# Side-chain swaps in a minibinder against a DUF123 protein

A valine on a helix of the target, a bacterial DUF123 domain-containing protein, stands out at this site because the first and second helices of the starting minibinder converge on it.

Target sequence: MGMQHGTYALILSCSMHAVVQIGRLGCVQLQSGYYVYVGSAFGPGGIAARLAHHVKVTPRPHWHVDYLRAHAVLEEVWYTDDPVRREHAWAALFAQARGASIPLVGFGSSDCRCVSHLWRFQTRPSRSSFQRRLRRHAMAAMTHLTLT

Starting binder: MARSENDERQDALMEFILEFAIDSFRELARNADKVSDKDIESFARFLRETRDFVRESGSDKLEDTFRLMLELLREARRARRAARRRKRRRRRR

Predicted starting complex, target first:
């Protein structure tokens, strides 16, 4: 019995241009628009602990996305408690999404074959569109957290 | 002191996260005799890692939810200790 595990996506917004050094990986040229970061939480604290970390802005970055949080607002969290780790499957869906671009190769994907786990979109990614794509691939529905 | 619009967003997201987590704390309390020390510690760590955010938020809702989760963890620990005492007594007999 433990904290629930799962896969998540962070929907970030950026209203200004900035150049952000991402640890030793390189730089992201932040532009106005939306950024999606995909991760998973299968460690002891589960998805609740991981999401609670991402809500906070930290002066001591641990994840690649932590470097962005000082410059981008966390707007929404999409998550699932599917016991299957869906991080790569969700990443593939965002990579195929219309209008997706990759700000920095290798972002959040150093231990996998994905090109990146960070994508930029000009407009806010659609929850209903993503839910339909999950259904088409026989994956569990996601839940979203937002102010409105 | 008024919080920014961004601070209010962070508080609201944390509220949802704590409400998501509280079901796990309730299940922990109901099943305390079946959980490992490692499981108990992961719940305790979650509370430690969120405590400062909750206190700094000034939100009564976040404080109330946090307090409930803390009590559920305490209840689970009490139930686990009681279960361990019952096992020791059975072995003596």
């Amino acid at each position: 019995m433990g904290m629930q595990h799962g896969t998540y996506a962070l929907i970030l917004s950026c209203s200004m241009h900035a150049v952000v050094q991402i640890g030793r990986l390189g730089c992201v040229q932040l532009q106005s628009g939306y950024y999606v970061y995909v991760g998973s939480a299968f460690g002891p604290g589960g998805i609740a602990a991981r999401l609670a970390h991402h809500v906070k802005v930290t002066p001591r970055p641990h994840w690649h996305v932590d470097y962005l949080r000082a410059h981008a607002v966390l707007e929404e969290v999409w998550y699932t408690d599917d016991p299957v780790r869906r991080e790569h499957a969700w990443a593939a869906l965002f990579a195929q999404a219309r209008g997706a671009s990759i700000p920095l190769v290798g972002f959040g994907s150093s231990d996998c074959r994905c090109v990146s786990h960070l994508w930029r979109f000009q407009t806010r990614p659609s929850r209903s569109s993503f839910q339909r794509r999950l259904r088409r691939h026989a994956m569990a529905a996601m839940t979203h957290l937002t102010l409105t | 002191m008024a919080r920014s619009e961004n601070d209010e967003r962070q508080d609201a997201l944390m509220e949802f996260i704590l409400e998501f987590a509280i079901d796990s704390f309730r299940e922990l309390a109901r099943n305390a005799d079946k959980v490992s020390d490692k499981d108990i510690e992961s719940f305790a760590r979650f509370l430690r890692e969120t405590r400062d955010f909750v206190r700094e938020s000034g939100s009564d809702k976040l404080e109330d939810t946090f307090r409930l989760m803390l009590e559920l963890l305490r209840e689970a620990r009490r139930a686990r200790r009681a279960a361990r005492r019952r096992k020791r007594r059975r072995r003596r007999r």

That valine is target Val55. All structures and outcomes here come from computation, and none has been measured by experiment. Each step applies one or more swaps to the incumbent, the best binder so far. Residues belong to the binder unless marked as the target's.

## Gln10 to Met

Gln10, on the first helix, rests against target Val55. Where does the Met variant land relative to the incumbent? Above it, by prediction, so Met10 is carried forward.

Met10 keeps the valine contact and also reaches target Leu74. A flexible nonpolar chain probably suits these hydrophobic neighbours better than a polar amide does.

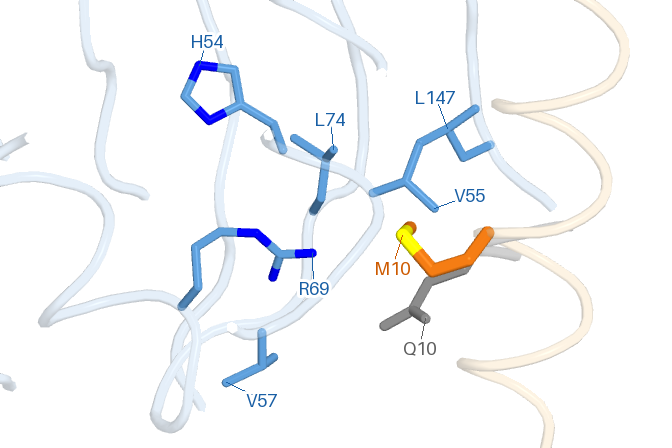
Gln10 to Met beside target Val55 and Leu74, with the old side chain gray, the new one orange and target residues blue. The close-ups each come from a single predicted structure, whose polar contacts are dashed; a bond that most other predictions lack is treated as absent in the text.

## Leu13 to Ile and Ile17 to Met

Along the first helix, Leu13 touches target Val55 and Leu147, and Ile17 meets target Ala48, Leu51 and Ala52. Would you expect these swaps to loosen the binder's hold? Yes, the predicted hold loosens greatly, and the incumbent stays.

No reliable bound arrangement emerges. Both replacements are hydrophobic, so shape may matter at one or both positions.

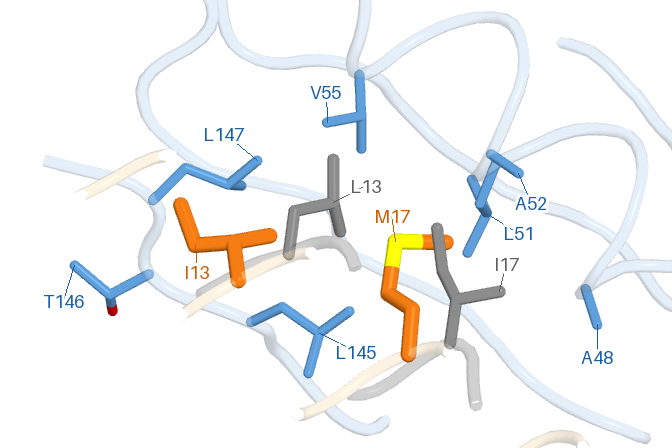
Leu13 to Ile and Ile17 to Met, with target Ala48, Leu51, Val55 and Leu147.

## Arg9 to Lys and Met10 to Gln

Arg9, on the first helix, lies against target Val73 and Leu147 and hydrogen-bonds to the latter's backbone. Met10 touches target Val55 and Leu74. Is binding better after both swaps, or not? It is predicted to be far worse, and neither is kept.

Lys9 forms a salt bridge with target Glu75 but lacks the backbone bond, while Gln10 gives up target Leu74. Either loss could contribute.

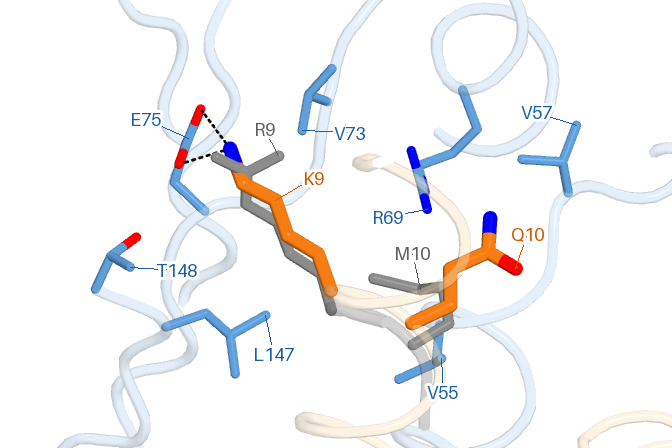
Arg9 to Lys and Met10 to Gln, with target Val55, Glu75 and Leu147.

## Phe20 to His and Phe46 to Tyr

Phe20, on the first helix, contacts target Gln4, Ile47 and Tyr79. Phe46, on the second, covers target Met3, Ala48 and Ala49. If this variant were made, would it lose grip? Yes, its grip is expected to weaken sharply, so it is dropped.

The variant cannot be placed on the target with confidence. Both swaps bring polar groups into mostly nonpolar surroundings, a plausible cost that cannot be pinned on either alone.

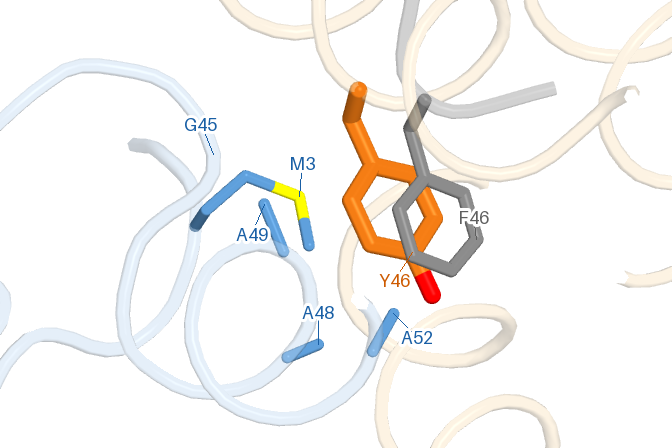
Phe46 to Tyr, with target Met3, Ala48 and Ala49.

## Arg9 to Lys

Arg9 still touches target Val73 and bonds to the backbone of target Leu147. Where does Lys alone land relative to the incumbent? About on par in the prediction, so Arg9 stays.

Lys9 pairs with target Glu75 and touches target Leu147 and Thr148, perhaps offsetting the lost hydrogen bond. This points to the return of Gln10 as the likely liability in the earlier pair.

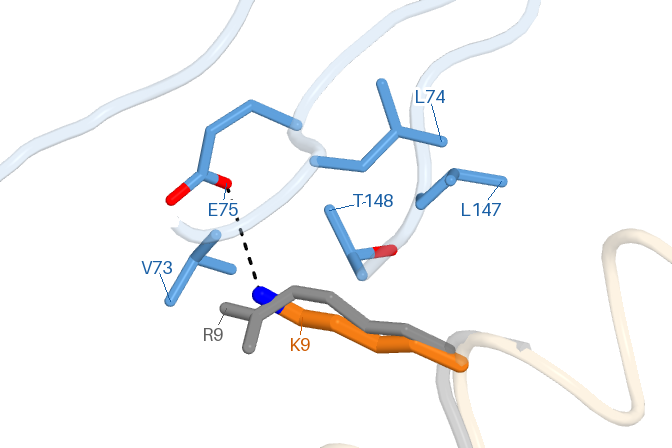
Arg9 to Lys, with target Glu75, Leu147 and Thr148.

## Arg9 to Lys and Glu41 to Arg

Arg9 sits against target Val73 and Leu147, whereas Glu41, on the second helix, has no lasting target contact. Would you expect this pair of swaps to loosen the hold? Yes, the modelled hold is much looser, and both are discarded.

Lys9 touches target Leu147 without forming its salt bridge, and Arg41 finds no steady partner. Since Lys9 alone is neutral, Arg41 is implicated, though its contacts do not explain why.

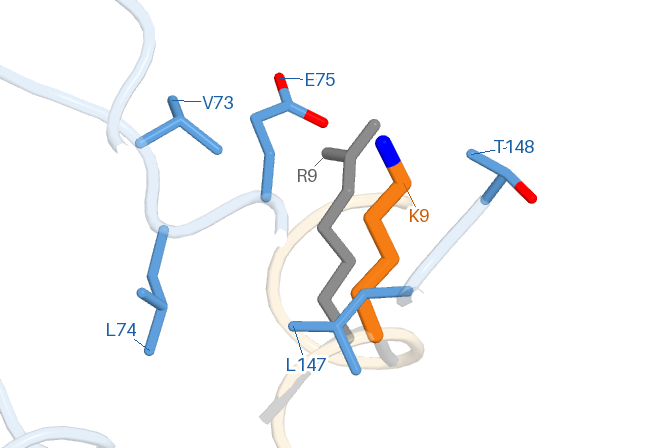
Arg9 to Lys, with target Val73, Glu75 and Leu147.

## Phe43 to His and Phe46 to Ile

On the second helix, Phe43 leans on target Gly2 and Met3, and Phe46 on target Met3, Ala48 and Ala49. Is binding better after these swaps, or not? Predicted binding is far worse, so the incumbent stands.

His43 retains only target Met3, while Ile46 keeps the old partners and adds target Gly45. The broad phenyl rings may fit more snugly, but the effects cannot be separated.

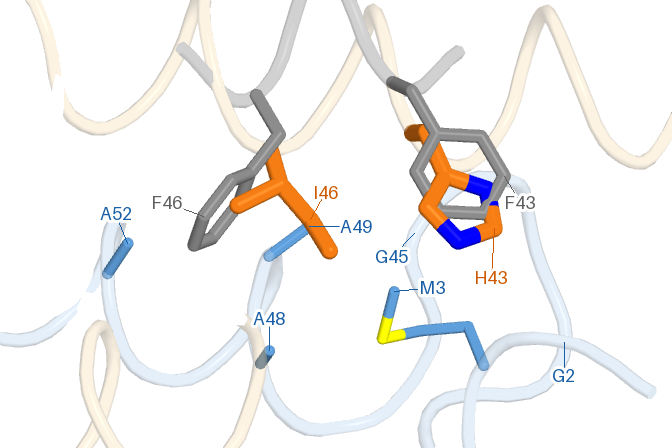
Phe43 to His and Phe46 to Ile, with target Gly2, Met3, Gly45 and Ala48.

## Met14 to Ile

Met14, on the first helix, touches target Val55. If the Ile variant were made, would it lose grip? Yes, a large loss is predicted, and Met14 remains.

There is no trustworthy bound structure to inspect. Isoleucine branches close to the backbone and may not fit where a pliable methionine does.

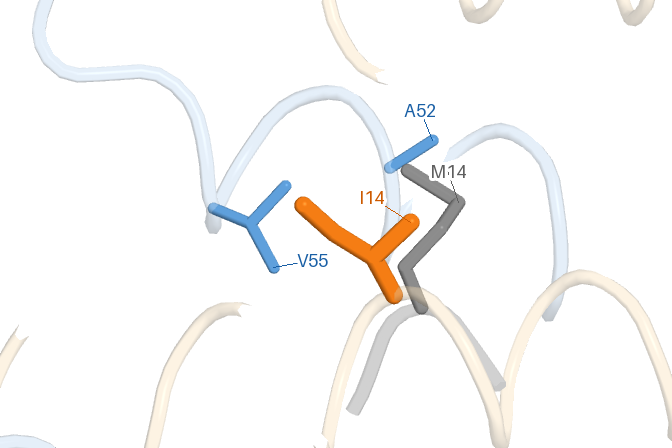
Met14 to Ile, with target Ala52 and Val55.

## Arg9 to Lys and Ser42 to Glu

Arg9 contacts target Val73 and Leu147, and Ser42, on the second helix, touches target Pro44. Where does this variant land relative to the incumbent? It is computed to land above, and both swaps are carried forward.

Lys9 again pairs with target Glu75. Glu42 lies against target Pro44 and Gly45 and hydrogen-bonds to the backbones of target Met3 and Gly45. With Lys9 neutral alone, the gain probably comes from this carboxylate reaching backbone NH groups in the target's loops.

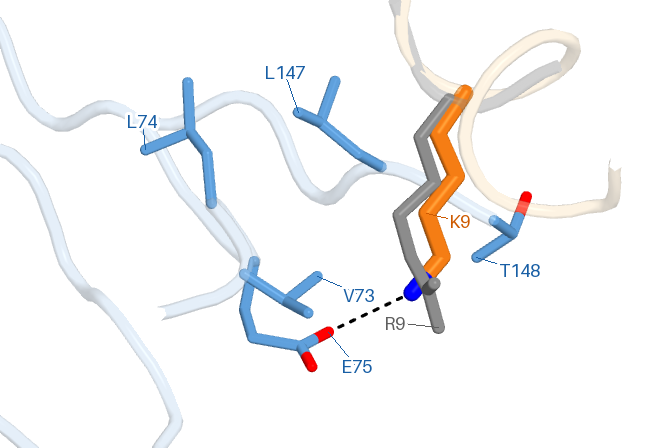
Arg9 to Lys, with target Glu75, Leu147 and Thr148.

## Glu42 to Tyr

Glu42 now links the backbones of target Met3 and Gly45. Would you expect Tyr to loosen the hold? Yes, the predicted hold slackens greatly, so Glu42 stays.

Tyr42 touches target Pro44 but makes neither hydrogen bond. The position seems to reward well-placed acceptors more than bulk.

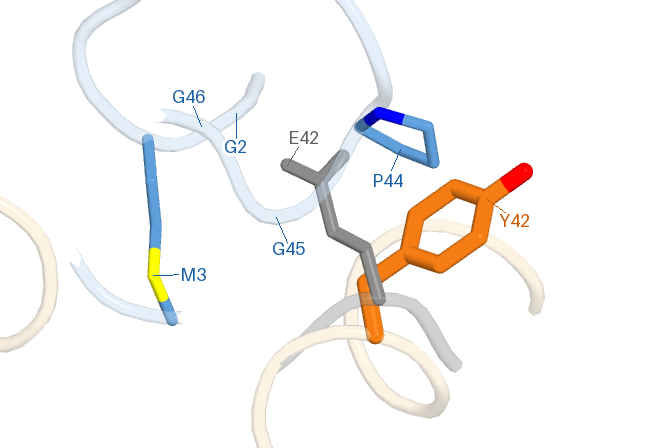
Glu42 to Tyr, with target Met3, Pro44 and Gly45.

## Phe43 to Trp

Phe43 rests on target Gly2 and Met3. Is binding better with Trp, or not? It is computed to be far worse, and Phe43 is retained.

The binder's placement becomes uncertain. The larger indole ring may crowd the start of the target chain.

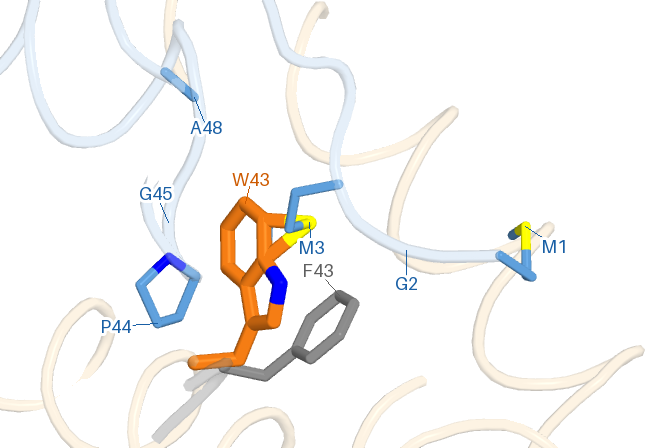
Phe43 to Trp, with target Met1, Gly2 and Met3.

## Phe46 to Val and Phe53 to Leu

Phe46 covers target Met3, Ala48 and Ala49, and Phe53, further along the second helix, touches target Val55. Would this variant lose grip if it were made? Yes, its modelled grip is much weaker, so it is set aside.

Val46 gains target Gly45 but loses target Ala49, while Leu53 adds target Lys56. Glu42 also loses its bond to target Gly45. Valine may be too small here, although this step does not isolate it.

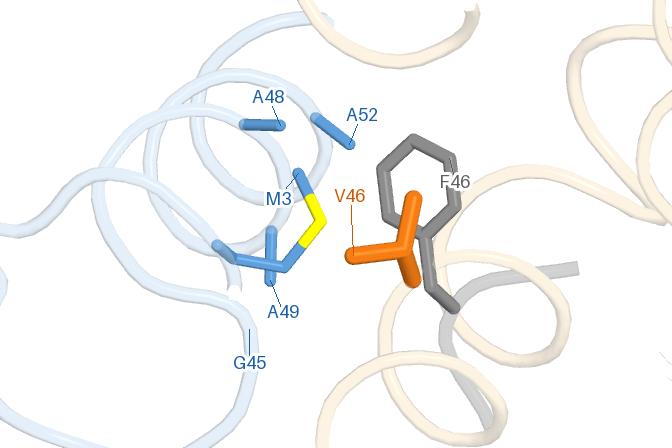
Phe46 to Val, with target Met3, Gly45, Ala48 and Ala49.

## Ser24 to Asp and Phe53 to Leu

Ser24, on the first helix, touches target Met3, and Phe53 meets target Val55. Where does this pair land relative to the incumbent? Above it in the prediction, making it the new incumbent.

Asp24 adds a hydrogen bond to the backbone of target Gln4, and Leu53 spreads across target Ala52, Val55 and Lys56. Elsewhere, Asn6 gains a bond to the backbone of target Arg69. Polar anchoring, closer packing or both could account for the gain.

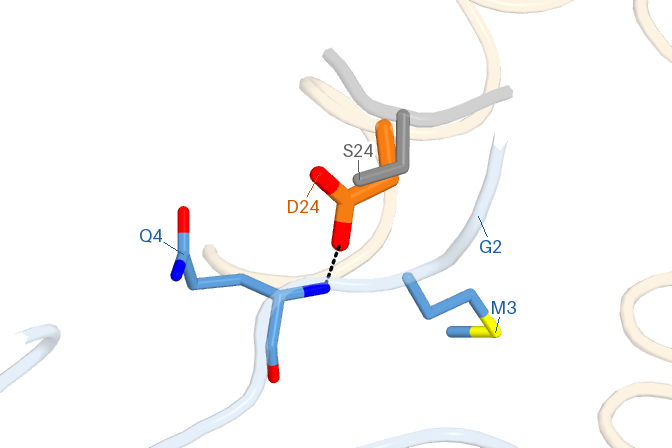
Ser24 to Asp, with target Gly2, Met3 and Gln4.

## Lys9 to Leu and Leu53 to Phe

Lys9 now pairs with target Glu75, touches target Val73 and bonds to the backbone of target Leu147. Leu53 contacts target Ala52, Val55 and Lys56. Would you expect these swaps to loosen the hold? Yes, it is predicted to loosen, and neither is adopted.

Leu9 only grazes target Val73 and Leu74, and Phe53 meets just target Val55. The missing polar contacts and the reduced packing are both plausible causes.

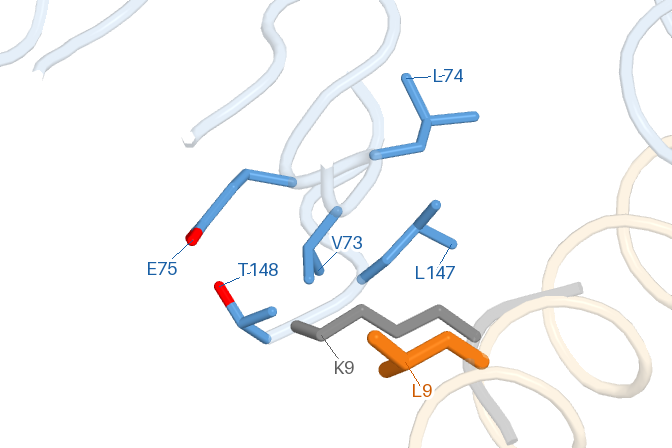
Lys9 to Leu, with target Val73, Leu74, Glu75 and Leu147.

## Phe43 to His and Thr50 to Gln

Phe43 lies on target Gly2 and Met3, while Thr50, on the same helix, just brushes target Ala52. Is binding better after this pair, or not? It is expected to be far worse, leaving the incumbent in place.

No dependable complex is obtained, so contacts cannot show whether the more polar ring or the longer Gln50 is responsible.

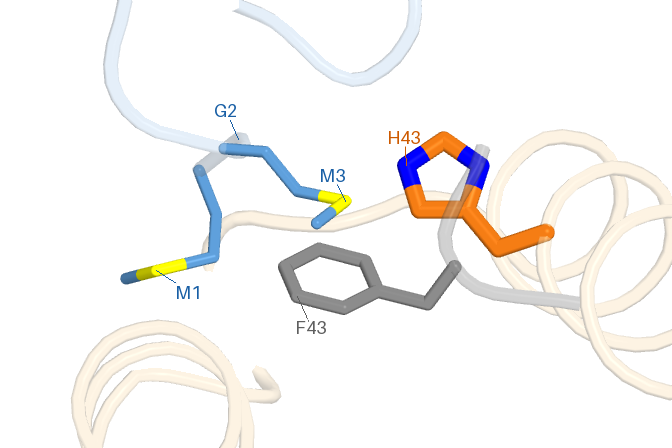
Phe43 to His, laid onto the earlier design's pose, with target Met1, Gly2 and Met3.

## Phe20 to Ile and Phe43 to His

Phe20 touches target Gln4, Ile47 and Tyr79, and Phe43 touches target Gly2 and Met3. If this variant were made, would it lose grip? Yes, its predicted grip loosens, and both phenylalanines stay.

Ile20 loses target Gln4, while His43 keeps the old ring's partners. A less complete fit at position 20 may contribute.

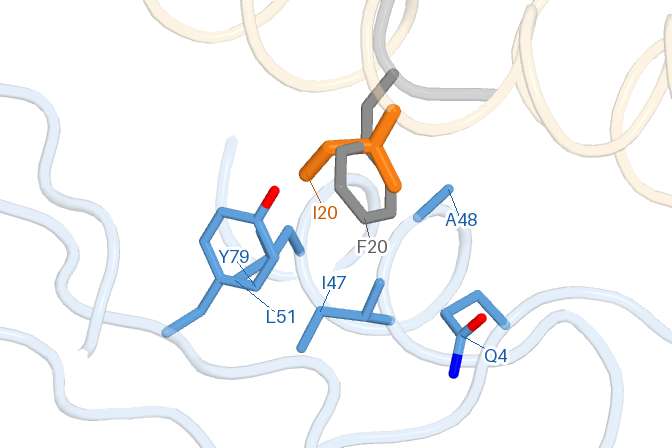
Phe20 to Ile, with target Gln4, Ile47 and Tyr79.

## Phe20 to Ile

Phe20 spans target Gln4, Ile47 and Tyr79. Where does Ile alone land relative to the incumbent? Below it, by prediction, so the swap is not kept.

Ile20 reaches only target Tyr79, suggesting that the ring's breadth matters. The decline is in the same range with or without His43, so histidine cannot be assumed to explain the larger earlier losses.

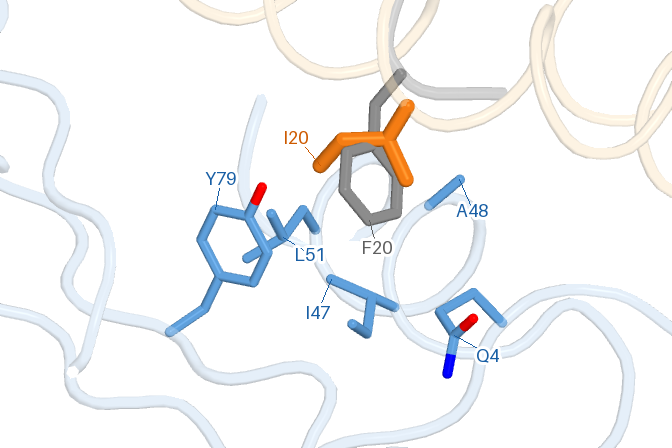
Phe20 to Ile, with target Gln4, Ile47, Leu51 and Tyr79.

## The resulting binder and the target's preferences

The best design overall carries Arg9 to Lys, Gln10 to Met, Ser24 to Asp, Ser42 to Glu and Phe53 to Leu. It is predicted to bind far better than the start, with a confidently modelled interface.

Final binder: MARSENDEKMDALMEFILEFAIDDFRELARNADKVSDKDIEEFARFLRETRDLVRESGSDKLEDTFRLMLELLREARRARRAARRRKRRRRRR

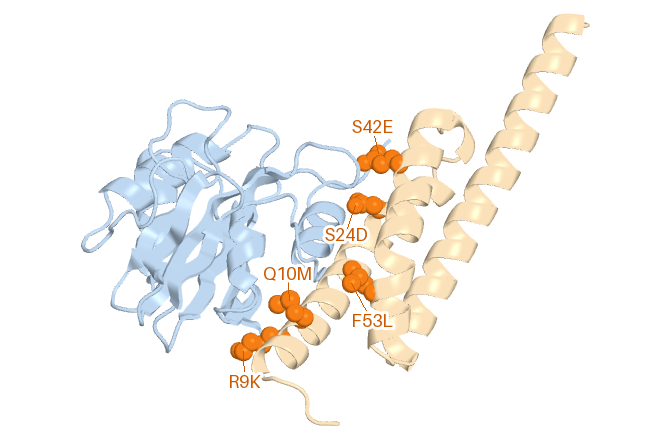
The whole final complex, with the target pale blue, the binder pale orange and side chains that differ from the start as orange spheres.

The predictions favor a closely fitted hydrophobic face around target Val55 and its helix: flexible Met10 and Met14, together with Leu13, Ile17 and Leu53. They also favor phenylalanine at binder positions 20, 43 and 46, near the start of the target chain.

Around this core, they favor polar side chains that reach the target's backbone. Glu42 has the clearest support, while Asp24 shares its gain with Leu53. At binder position 9, Lys and Arg serve about equally, with Lys able to pair with target Glu75.

The predictions argue against Gln10, Ile14, Ile20, Tyr42, Trp43 and probably Arg41. Replacements at binder positions 13, 17 and 46 also call for caution, although they appear only in paired swaps. Hydrophobicity alone does not seem to be enough for this site, which also appears to select for side-chain size and branching.